The surface covered by the binder was a stretch of beta strands with adjoining loops, offering exposed backbone alongside aliphatic and aromatic side chains. It belonged to an AIM24 family protein from Acidobacteriota, and the binder was a nanobody (VHH). All structures and binding effects here were computed, and would need experiments to confirm them.

Target sequence: MTRHENEVFENQHVVLDEGVFVNCTFKNCSLEYAGGDVYVQNCTGEGCQLVWRGAAQRTVFLLQGLGLMVAPAPPAGAQPASRVQ

Starting nanobody: QVQLVESGGGLVQAGGSLRLSCAASGFTFDPYEMAWFRRAPGKEREFVAAIFLFLGITYYADSVKGRFTISRDHAKNTVSLQMNSLRPEDTAVYYCAAKDHPENTRLFGYDYDYWGQGTRVTVSA

Structure prediction before any mutation:
Amino acid sequence: MTRHENEVFENQHVVLDEGVFVNCTFKNCSLEYAGGDVYVQNCTGEGCQLVWRGAAQRTVFLLQGLGLMVAPAPPAGAQPASRVQ
Amino acid sequence: QVQLVESGGGLVQAGGSLRLSCAASGFTFDPYEMAWFRRAPGKEREFVAAIFLFLGITYYADSVKGRFTISRDHAKNTVSLQMNSLRPEDTAVYYCAAKDHPENTRLFGYDYDYWGQGTRVTVSA
Repeated sequence: MTRHENEVFENQHVVLDEGVFVNCTFKNCSLEYAGGDVYVQNCTGEGCQLVWRGAAQRTVFLLQGLGLMVAPAPPAGAQPASRVQ
Repeated sequence: QVQLVESGGGLVQAGGSLRLSCAASGFTFDPYEMAWFRRAPGKEREFVAAIFLFLGITYYADSVKGRFTISRDHAKNTVSLQMNSLRPEDTAVYYCAAKDHPENTRLFGYDYDYWGQGTRVTVSA
């Protein structure tokens, strides 16, 4: 795993997978996650955006396709009109 | 039914401390970000603090940095806001917010899907 300590990431694309981040700051970063191991301790962020990749992206898409993550509450899955009748 | 329930509000003297809690229930999958907002009388709701629950990464409004700490409690599906060195201008109704939609990829202050009813904090001079 790649270790980062007391580091400031600014305006960068940061790959989280296989990373160790301790006392780091993320300013205006894209934070990529593909389902790998990641360890984070005492970090702060501002203006960040997630980027799903690999297994994480496929898992999110699968759950959405199954209707398990399409609404903000556990009302029925968000399959619009597909369940008429 | 998703519910966010705030607790821990009250009356406290300036310089004192309070700890707010937000209990989250009814999610199929746990939310990946939770936040605190506040609304002072006659003002708009403003961002206070957020935590990206997956990794514990936090963000704070400038007005509360160094005084407030947002944290998660894995044992009780609860997010807390420890408020130290309170000032009269911290007087507000404090709201918990959460998101679980993976398409809402902006972190720390954006696109919350659920909101609590609020807990009132009054800081006297």

In the starting model, the binder's CDR2 loop ran along a target strand, with Thr58 making backbone hydrogen bonds to target Cys43 and Gly45. Nearby, binder Phe54, Leu55 and Ile57 covered a hydrophobic patch that included target Phe26, Tyr33, Val38 and Val40. In CDR3, Thr105 and Leu107 paired with the backbone of target Leu50 and Cys48, respectively. From CDR1, Phe29 rested against target Leu63, Leu68 and Met69, and Tyr32 against target Leu50. Each variant was built on the incumbent, the best design up to that point, and compared with it.

Swapping Thr58 to Val, Tyr59 to Asn and Asp100 to Arg in the binder was expected to raise affinity for the target greatly. Val58 kept the backbone bonds to target Cys43 and Gly45. Where Tyr59 had lain over target Gly45 and Glu46, Asn59 hydrogen-bonded to the Gly45 backbone, a plausible use of a small amide beside an exposed strand. Asp100 had grazed target Met69, and Arg100 found no lasting partner. The pose shifted, and no single swap could be credited. All three went into the new incumbent.

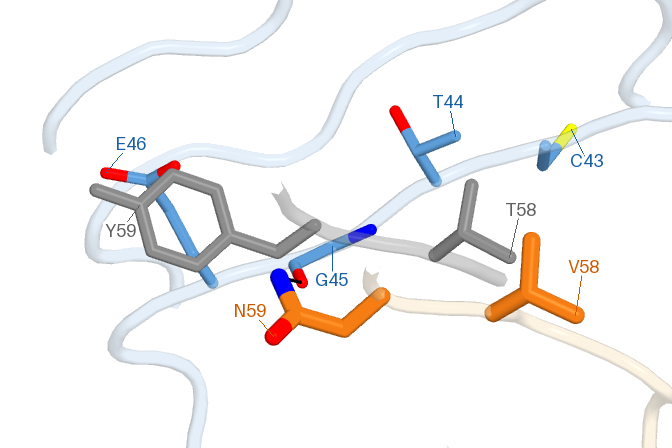
Thr58 to Val and Tyr59 to Asn beside target Cys43 through Glu46, with old side chains gray, new ones orange and target residues blue. Here and below, any dashes link polar atoms that lie close in one sampled model; a bond that most other predictions lack is treated as absent in the text.

The modelled outcome of Phe52 to Leu, Leu55 to Val and Asn59 to His was a strongly destabilized complex. Leu52 gave up the contact that Phe52 had made with target Leu50. Val55 still met target Val40, and His59 kept the bond to target Gly45 while also touching Glu46. As the binder moved, its Ile57 left target Cys43 and its Leu107 left target Leu50. Thinner hydrophobic packing may have been the cost, and the swaps were dropped.

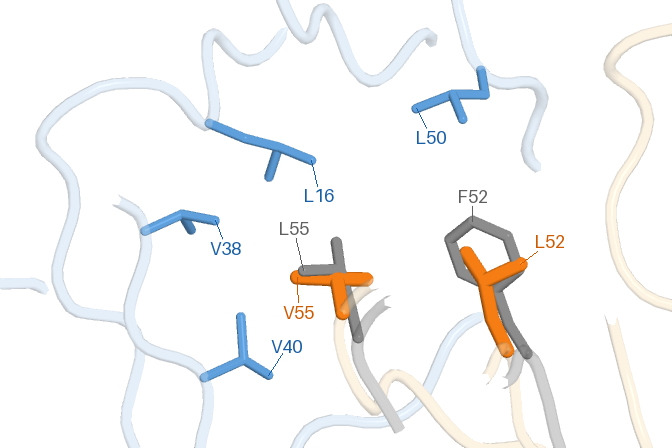
Leu55 to Val and Phe52 to Leu with target Leu16, Val38, Val40 and Leu50.

The computed binding call for Thr105 to Ser was essentially no change. Despite a shift in pose, serine retained the backbone pairing and packing with target Leu50, losing only a further hydrogen bond to that residue's backbone. The threonine methyl group therefore seemed to matter little, and the incumbent stayed.

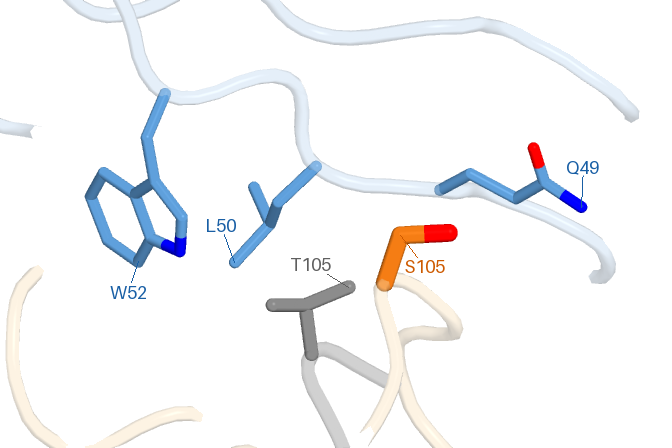
Thr105 to Ser near target Gln49, Leu50 and Trp52.

Grafting Tyr114 to Ile onto the incumbent left its predicted grip on the target about the same. Neither side chain at this CDR3 position held a steady contact with the target. Binder His101 lost touch with target Met69 at no evident cost. The swap was not carried forward.

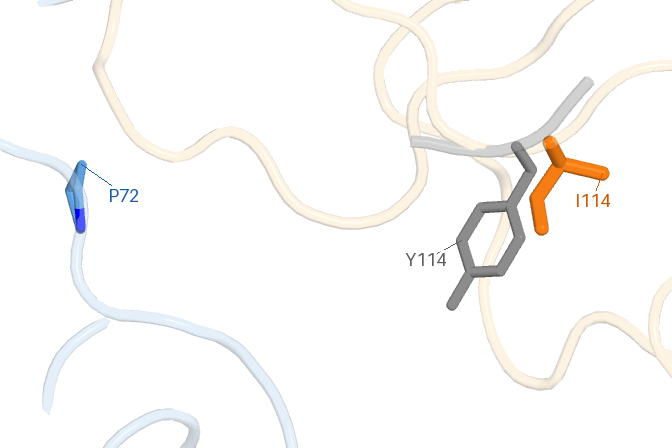
Tyr114 to Ile with target Pro72.

The Leu107 to His variant was predicted to bind far less strongly. Leucine had nestled against target Cys48 and Leu50 while pairing with the Cys48 backbone, whereas histidine only brushed that strand. In the altered pose, binder Thr105 also lost its backbone pairing with target Leu50. A polar ring probably fitted this nonpolar spot too poorly to hold the backbones together, and Leu107 was retained.

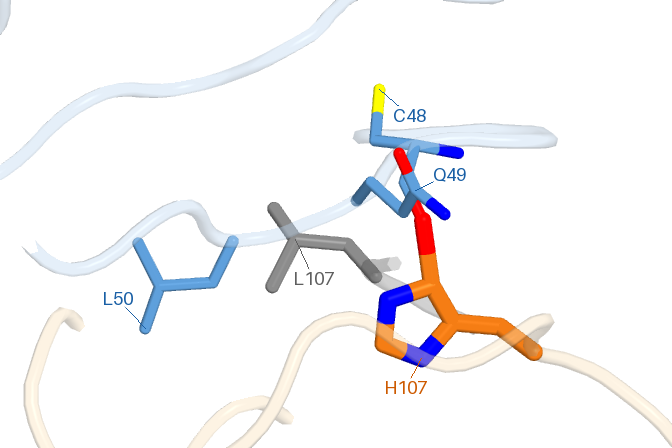
Leu107 to His by target Cys48, Gln49 and Leu50, with the old binder laid onto the new pose.

Thr105 to Tyr in the binder was expected to leave affinity roughly intact. The pose moved, but tyrosine preserved the backbone pairing and packing with target Leu50. It lost threonine's additional hydrogen bond and reached target Trp52. Taken with the serine result, this suggested a position tolerant of both small and large side chains. The incumbent was unchanged.

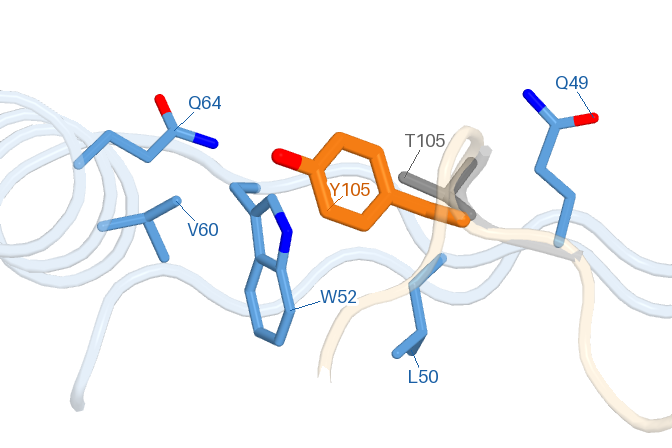
Thr105 to Tyr among target Gln49, Leu50, Trp52, Val60 and Gln64.

The predicted outcome of Leu107 to Pro was a severely destabilized complex. The variant could not be placed on the target with confidence, so no new contacts could be read. Proline lacks a backbone amide hydrogen and restricts the chain, which may have prevented the pairing that leucine made with target Cys48. It was set aside.

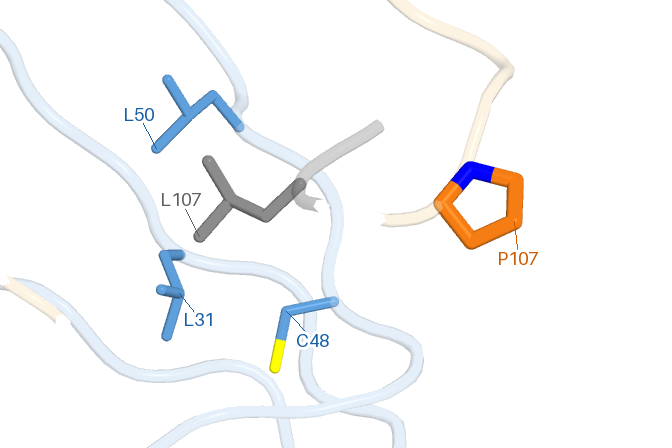
Leu107 to Pro, laid onto the earlier design's pose, near target Leu31, Cys48 and Leu50.

For Phe54 to Pro, the computed binding call was a loss. The phenyl ring had leaned on target Tyr33, and proline offered no stable replacement. With the pose displaced, binder Ile57 came away from target Cys43, and binder Asn59 touched target Gly45 without its hydrogen bond. Loss of the aromatic contact was a likely cause, and Phe54 stayed.

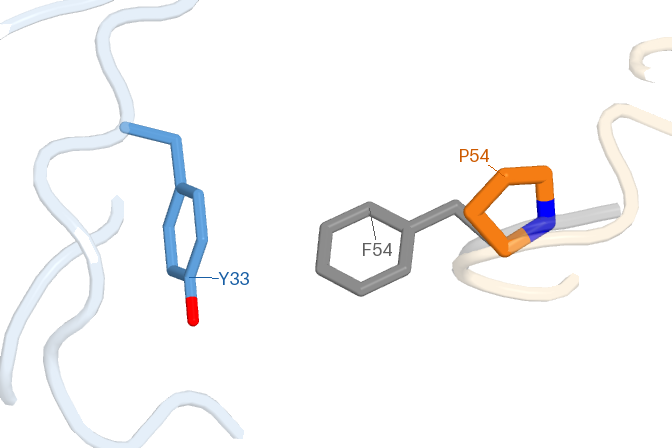
Phe54 to Pro beside target Tyr33.

Grafting Phe52 to Arg and His101 to Phe onto the incumbent greatly loosened its modelled grip. Phe52 had contacted target Leu50, while His101 had bonded to the backbone of target Leu68 and lain against Met69 and Val70. No reliable pose emerged for the variant. A charge beside a leucine, or a ring unable to make that hydrogen bond, could have been responsible. Neither swap was kept.

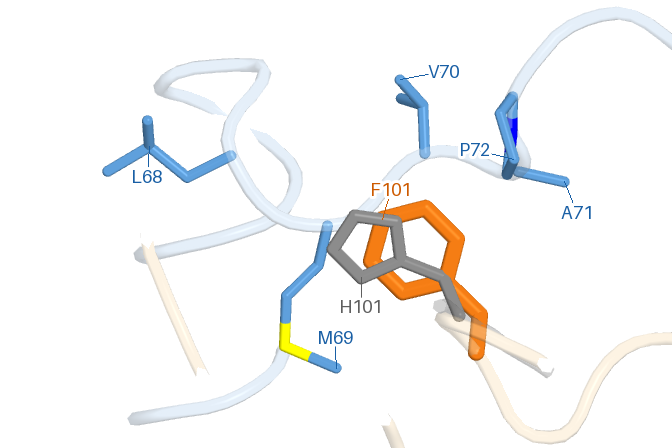
His101 to Phe, laid onto the earlier design's pose, along target Leu68 through Pro72.

The Phe54 to Leu variant was predicted to bind less strongly. Like proline, leucine failed to stay in contact with target Tyr33, and the pose shifted. A new contact between binder Pro102 and target Met69 did not make up the difference. Hydrophobicity alone seemed insufficient here, pointing to the reach or flat face of the ring, and the incumbent stood.

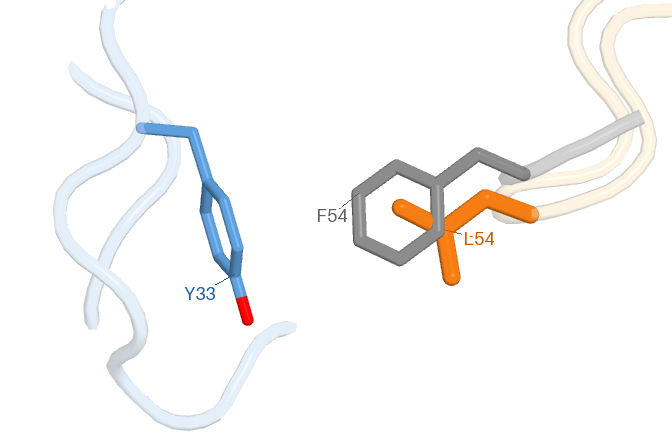
Phe54 to Leu next to target Tyr33.

Gly56 to Asn together with Val58 to Ile was expected to lower affinity. Binder residue 56 only skimmed target Cys43 in either form, and Ile58 maintained the backbone bonds to target Cys43 and Gly45. The pose moved, but the contacts did not explain the loss. The pair was discarded.

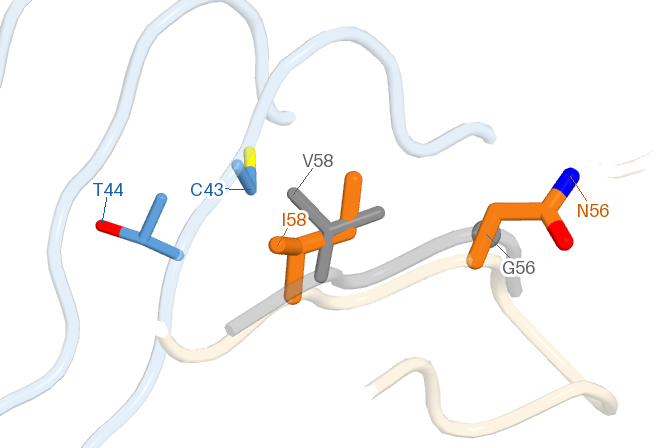
Val58 to Ile and Gly56 to Asn near target Cys43 and Thr44.

The computed outcome of Ile57 to Leu was a less stable complex. Leucine kept isoleucine's contacts with target Cys43 and Thr44 and added Phe26 and Gly45, while binder Leu55 gained target Val38. These wider contacts did not account for the result. One possibility was that beta-branched isoleucine better supported the extended backbone beside the target strand. Ile57 remained.

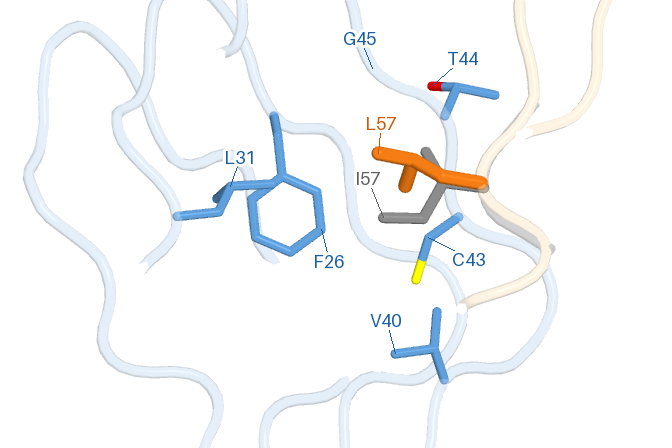
Ile57 to Leu among target Phe26, Val40, Cys43, Thr44 and Gly45.

The predicted binding call for Asn59 to Tyr with His101 to Leu was a large loss. Tyrosine again lay over target Gly45 and Glu46, without asparagine's hydrogen bond. Leu101 met target Trp52 in place of histidine's bond to target Leu68 and contacts with Met69 and Val70. In the shifted pose, binder Thr105 also lost packing and a hydrogen bond with target Leu50. Both swaps removed a polar link to target backbone, so either might have contributed, and neither was adopted.

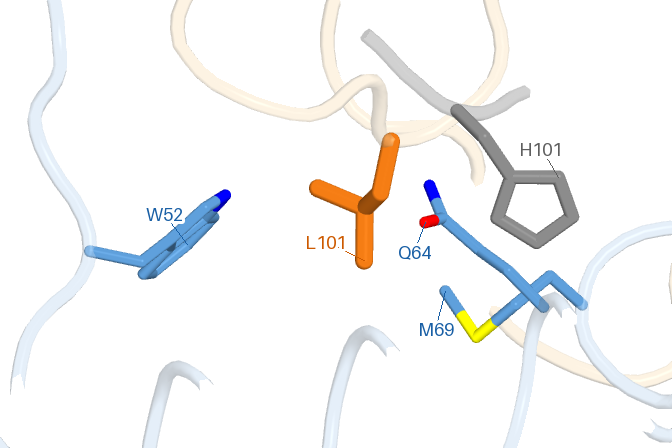
His101 to Leu with target Trp52, Gln64 and Met69, the old binder laid onto the new pose.

Grafting His101 to Ile and Glu103 to Pro onto the incumbent improved its predicted grip. Ile101 surrendered histidine's contacts with the target loop, while Pro103 settled against target Trp52, where glutamate had only grazed target Ala71. The binder repositioned so that CDR1 engaged that loop: Phe29 paired with the backbone of target Leu68, and Asp30 touched target Met69 and bonded to the Val70 backbone. Binder Tyr32 lost its contact with target Leu50, binder Thr105 its pairing there, and binder Leu55 its contact with target Val40. Proline rings often sit well on tryptophan, which may have helped, although the swaps were not separated. This variant became the incumbent.

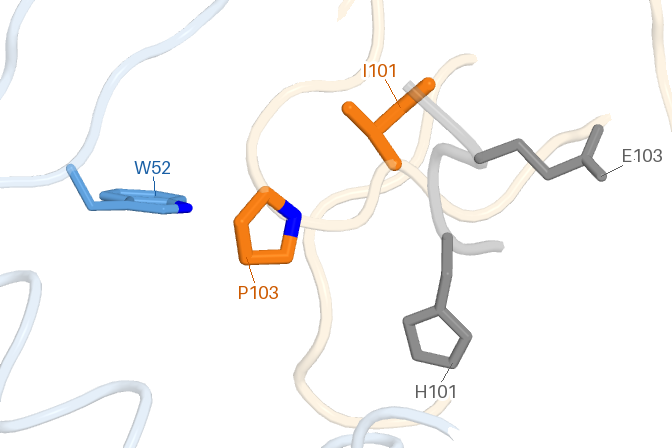
His101 to Ile and Glu103 to Pro by target Trp52, with the old binder laid onto the new pose.

The Pro102 to Ser variant was predicted to bind more strongly. Neither residue made a steady target contact, so the effect appeared indirect. Binder Ile101 now reached target Leu50, the backbone of binder Pro103 bonded to target Gln49, and binder Leu107 added backbone pairing with target Gly47. Removing one of two adjacent prolines may have freed CDR3 to settle along the strand. Ser102 joined the incumbent.

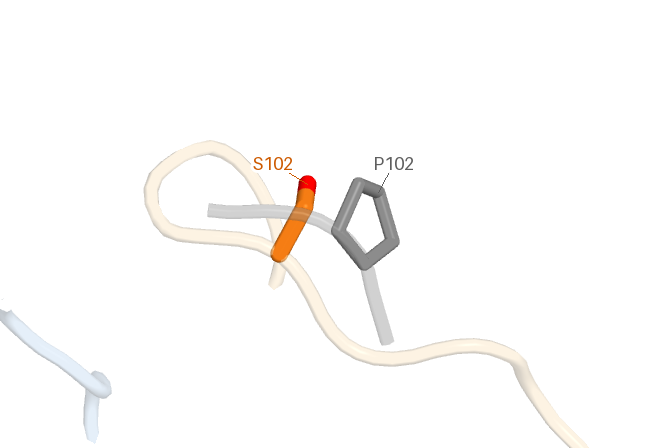
Pro102 to Ser, with no target residue close enough to be drawn.

Pro31 to Met in the binder was expected to lower affinity sharply. Proline had rested on target Trp52, and methionine found no lasting contact. The pose changed, and binder Phe29 and Asp30 lost their recently formed links to target Leu68, Met69 and Val70, although binder Thr105 regained its pairing with target Leu50. The compact, rigid proline probably helped to position CDR1, and it was kept.

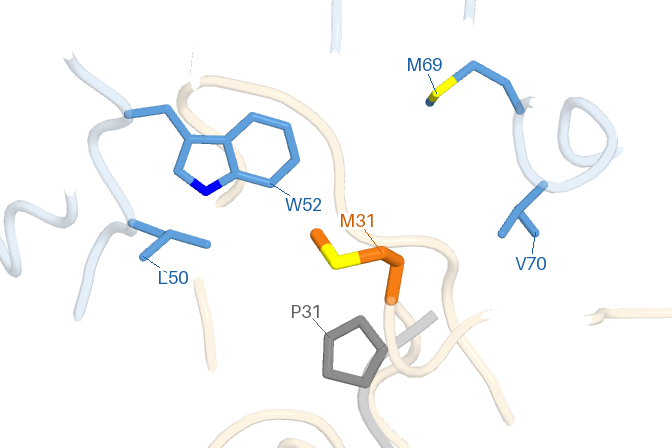
Pro31 to Met near target Leu50, Trp52, Met69 and Val70.

The modelled outcome of Ile57 to Leu with Asn59 to Tyr was a much less stable complex. Leu57 held on to target Phe26 and Cys43 but lost Thr44. Tyr59 traded the hydrogen bond to target Gly45 for contact with target Glu46, which binder Phe108 no longer touched. Both swaps had appeared in earlier predicted losses, suggesting that this strand suited the existing pair better. The incumbent stayed.

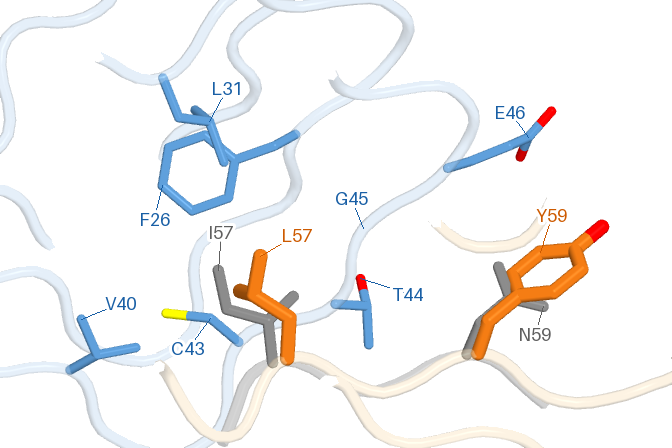
Ile57 to Leu and Asn59 to Tyr with target Phe26 and Cys43 through Glu46.

The computed binding call for Asp30 to Phe with Ile57 to Thr was a heavy loss. The variant gave no trustworthy pose, leaving only the old contacts to reason from. A phenyl side chain could not reproduce aspartate's bond to the backbone of target Val70, and threonine would offer less nonpolar surface to target Phe26 and Cys43. Either might have mattered, and both were dropped.

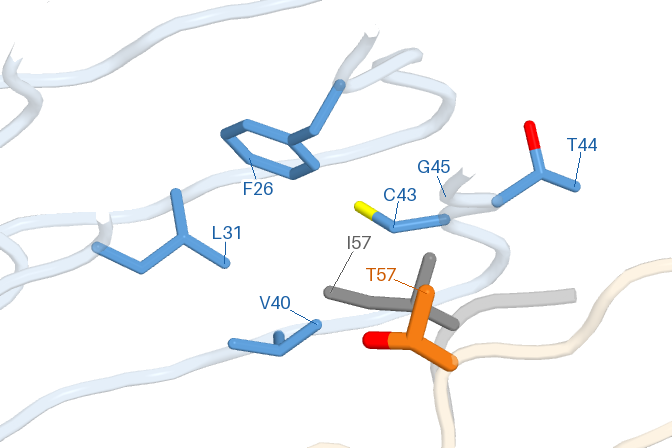
Ile57 to Thr, laid onto the earlier design's pose, near target Phe26, Cys43 and Thr44.

The best design overall carried Thr58 to Val, Tyr59 to Asn, Asp100 to Arg, His101 to Ile, Pro102 to Ser and Glu103 to Pro. It was predicted to bind far better than the starting nanobody, and its interface was modelled with confidence.

Final nanobody: QVQLVESGGGLVQAGGSLRLSCAASGFTFDPYEMAWFRRAPGKEREFVAAIFLFLGIVNYADSVKGRFTISRDHAKNTVSLQMNSLRPEDTAVYYCAAKRISPNTRLFGYDYDYWGQGTRVTVSA

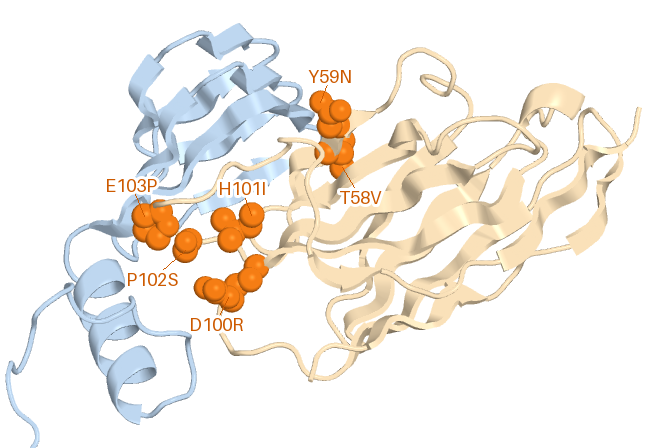
The whole final complex, with the target pale blue, the binder pale orange and side chains that differ from the start as orange spheres.

The predictions favored a binder that hydrogen-bonded to the target's exposed backbone and set well-fitted hydrophobic side chains alongside. In CDR2, that meant backbone pairing from Val58 to target Cys43 and Gly45, isoleucine at 57 against target Phe26, and an aromatic ring at 54 against target Tyr33. A small amide at binder position 59 also appeared favorable, though it was never tested alone. In CDR3, the models favored an aliphatic Leu107 paired with target Gly47 and Cys48, and a more flexible serine at 102 between Ile101 on target Leu50 and Pro103 on target Trp52. In CDR1, they favored proline at 31, also on target Trp52, with Phe29 and Asp30 holding the target loop from Leu68 to Val70.

Binder positions 105 and 114 tolerated the swaps tried, without predicted benefit. The predictions argued against histidine or proline at 107, proline or leucine at 54, leucine at 57 and methionine at 31. They also disfavored replacing binder Asp30, Phe52 or Asn59, with less certainty because those swaps always came with others.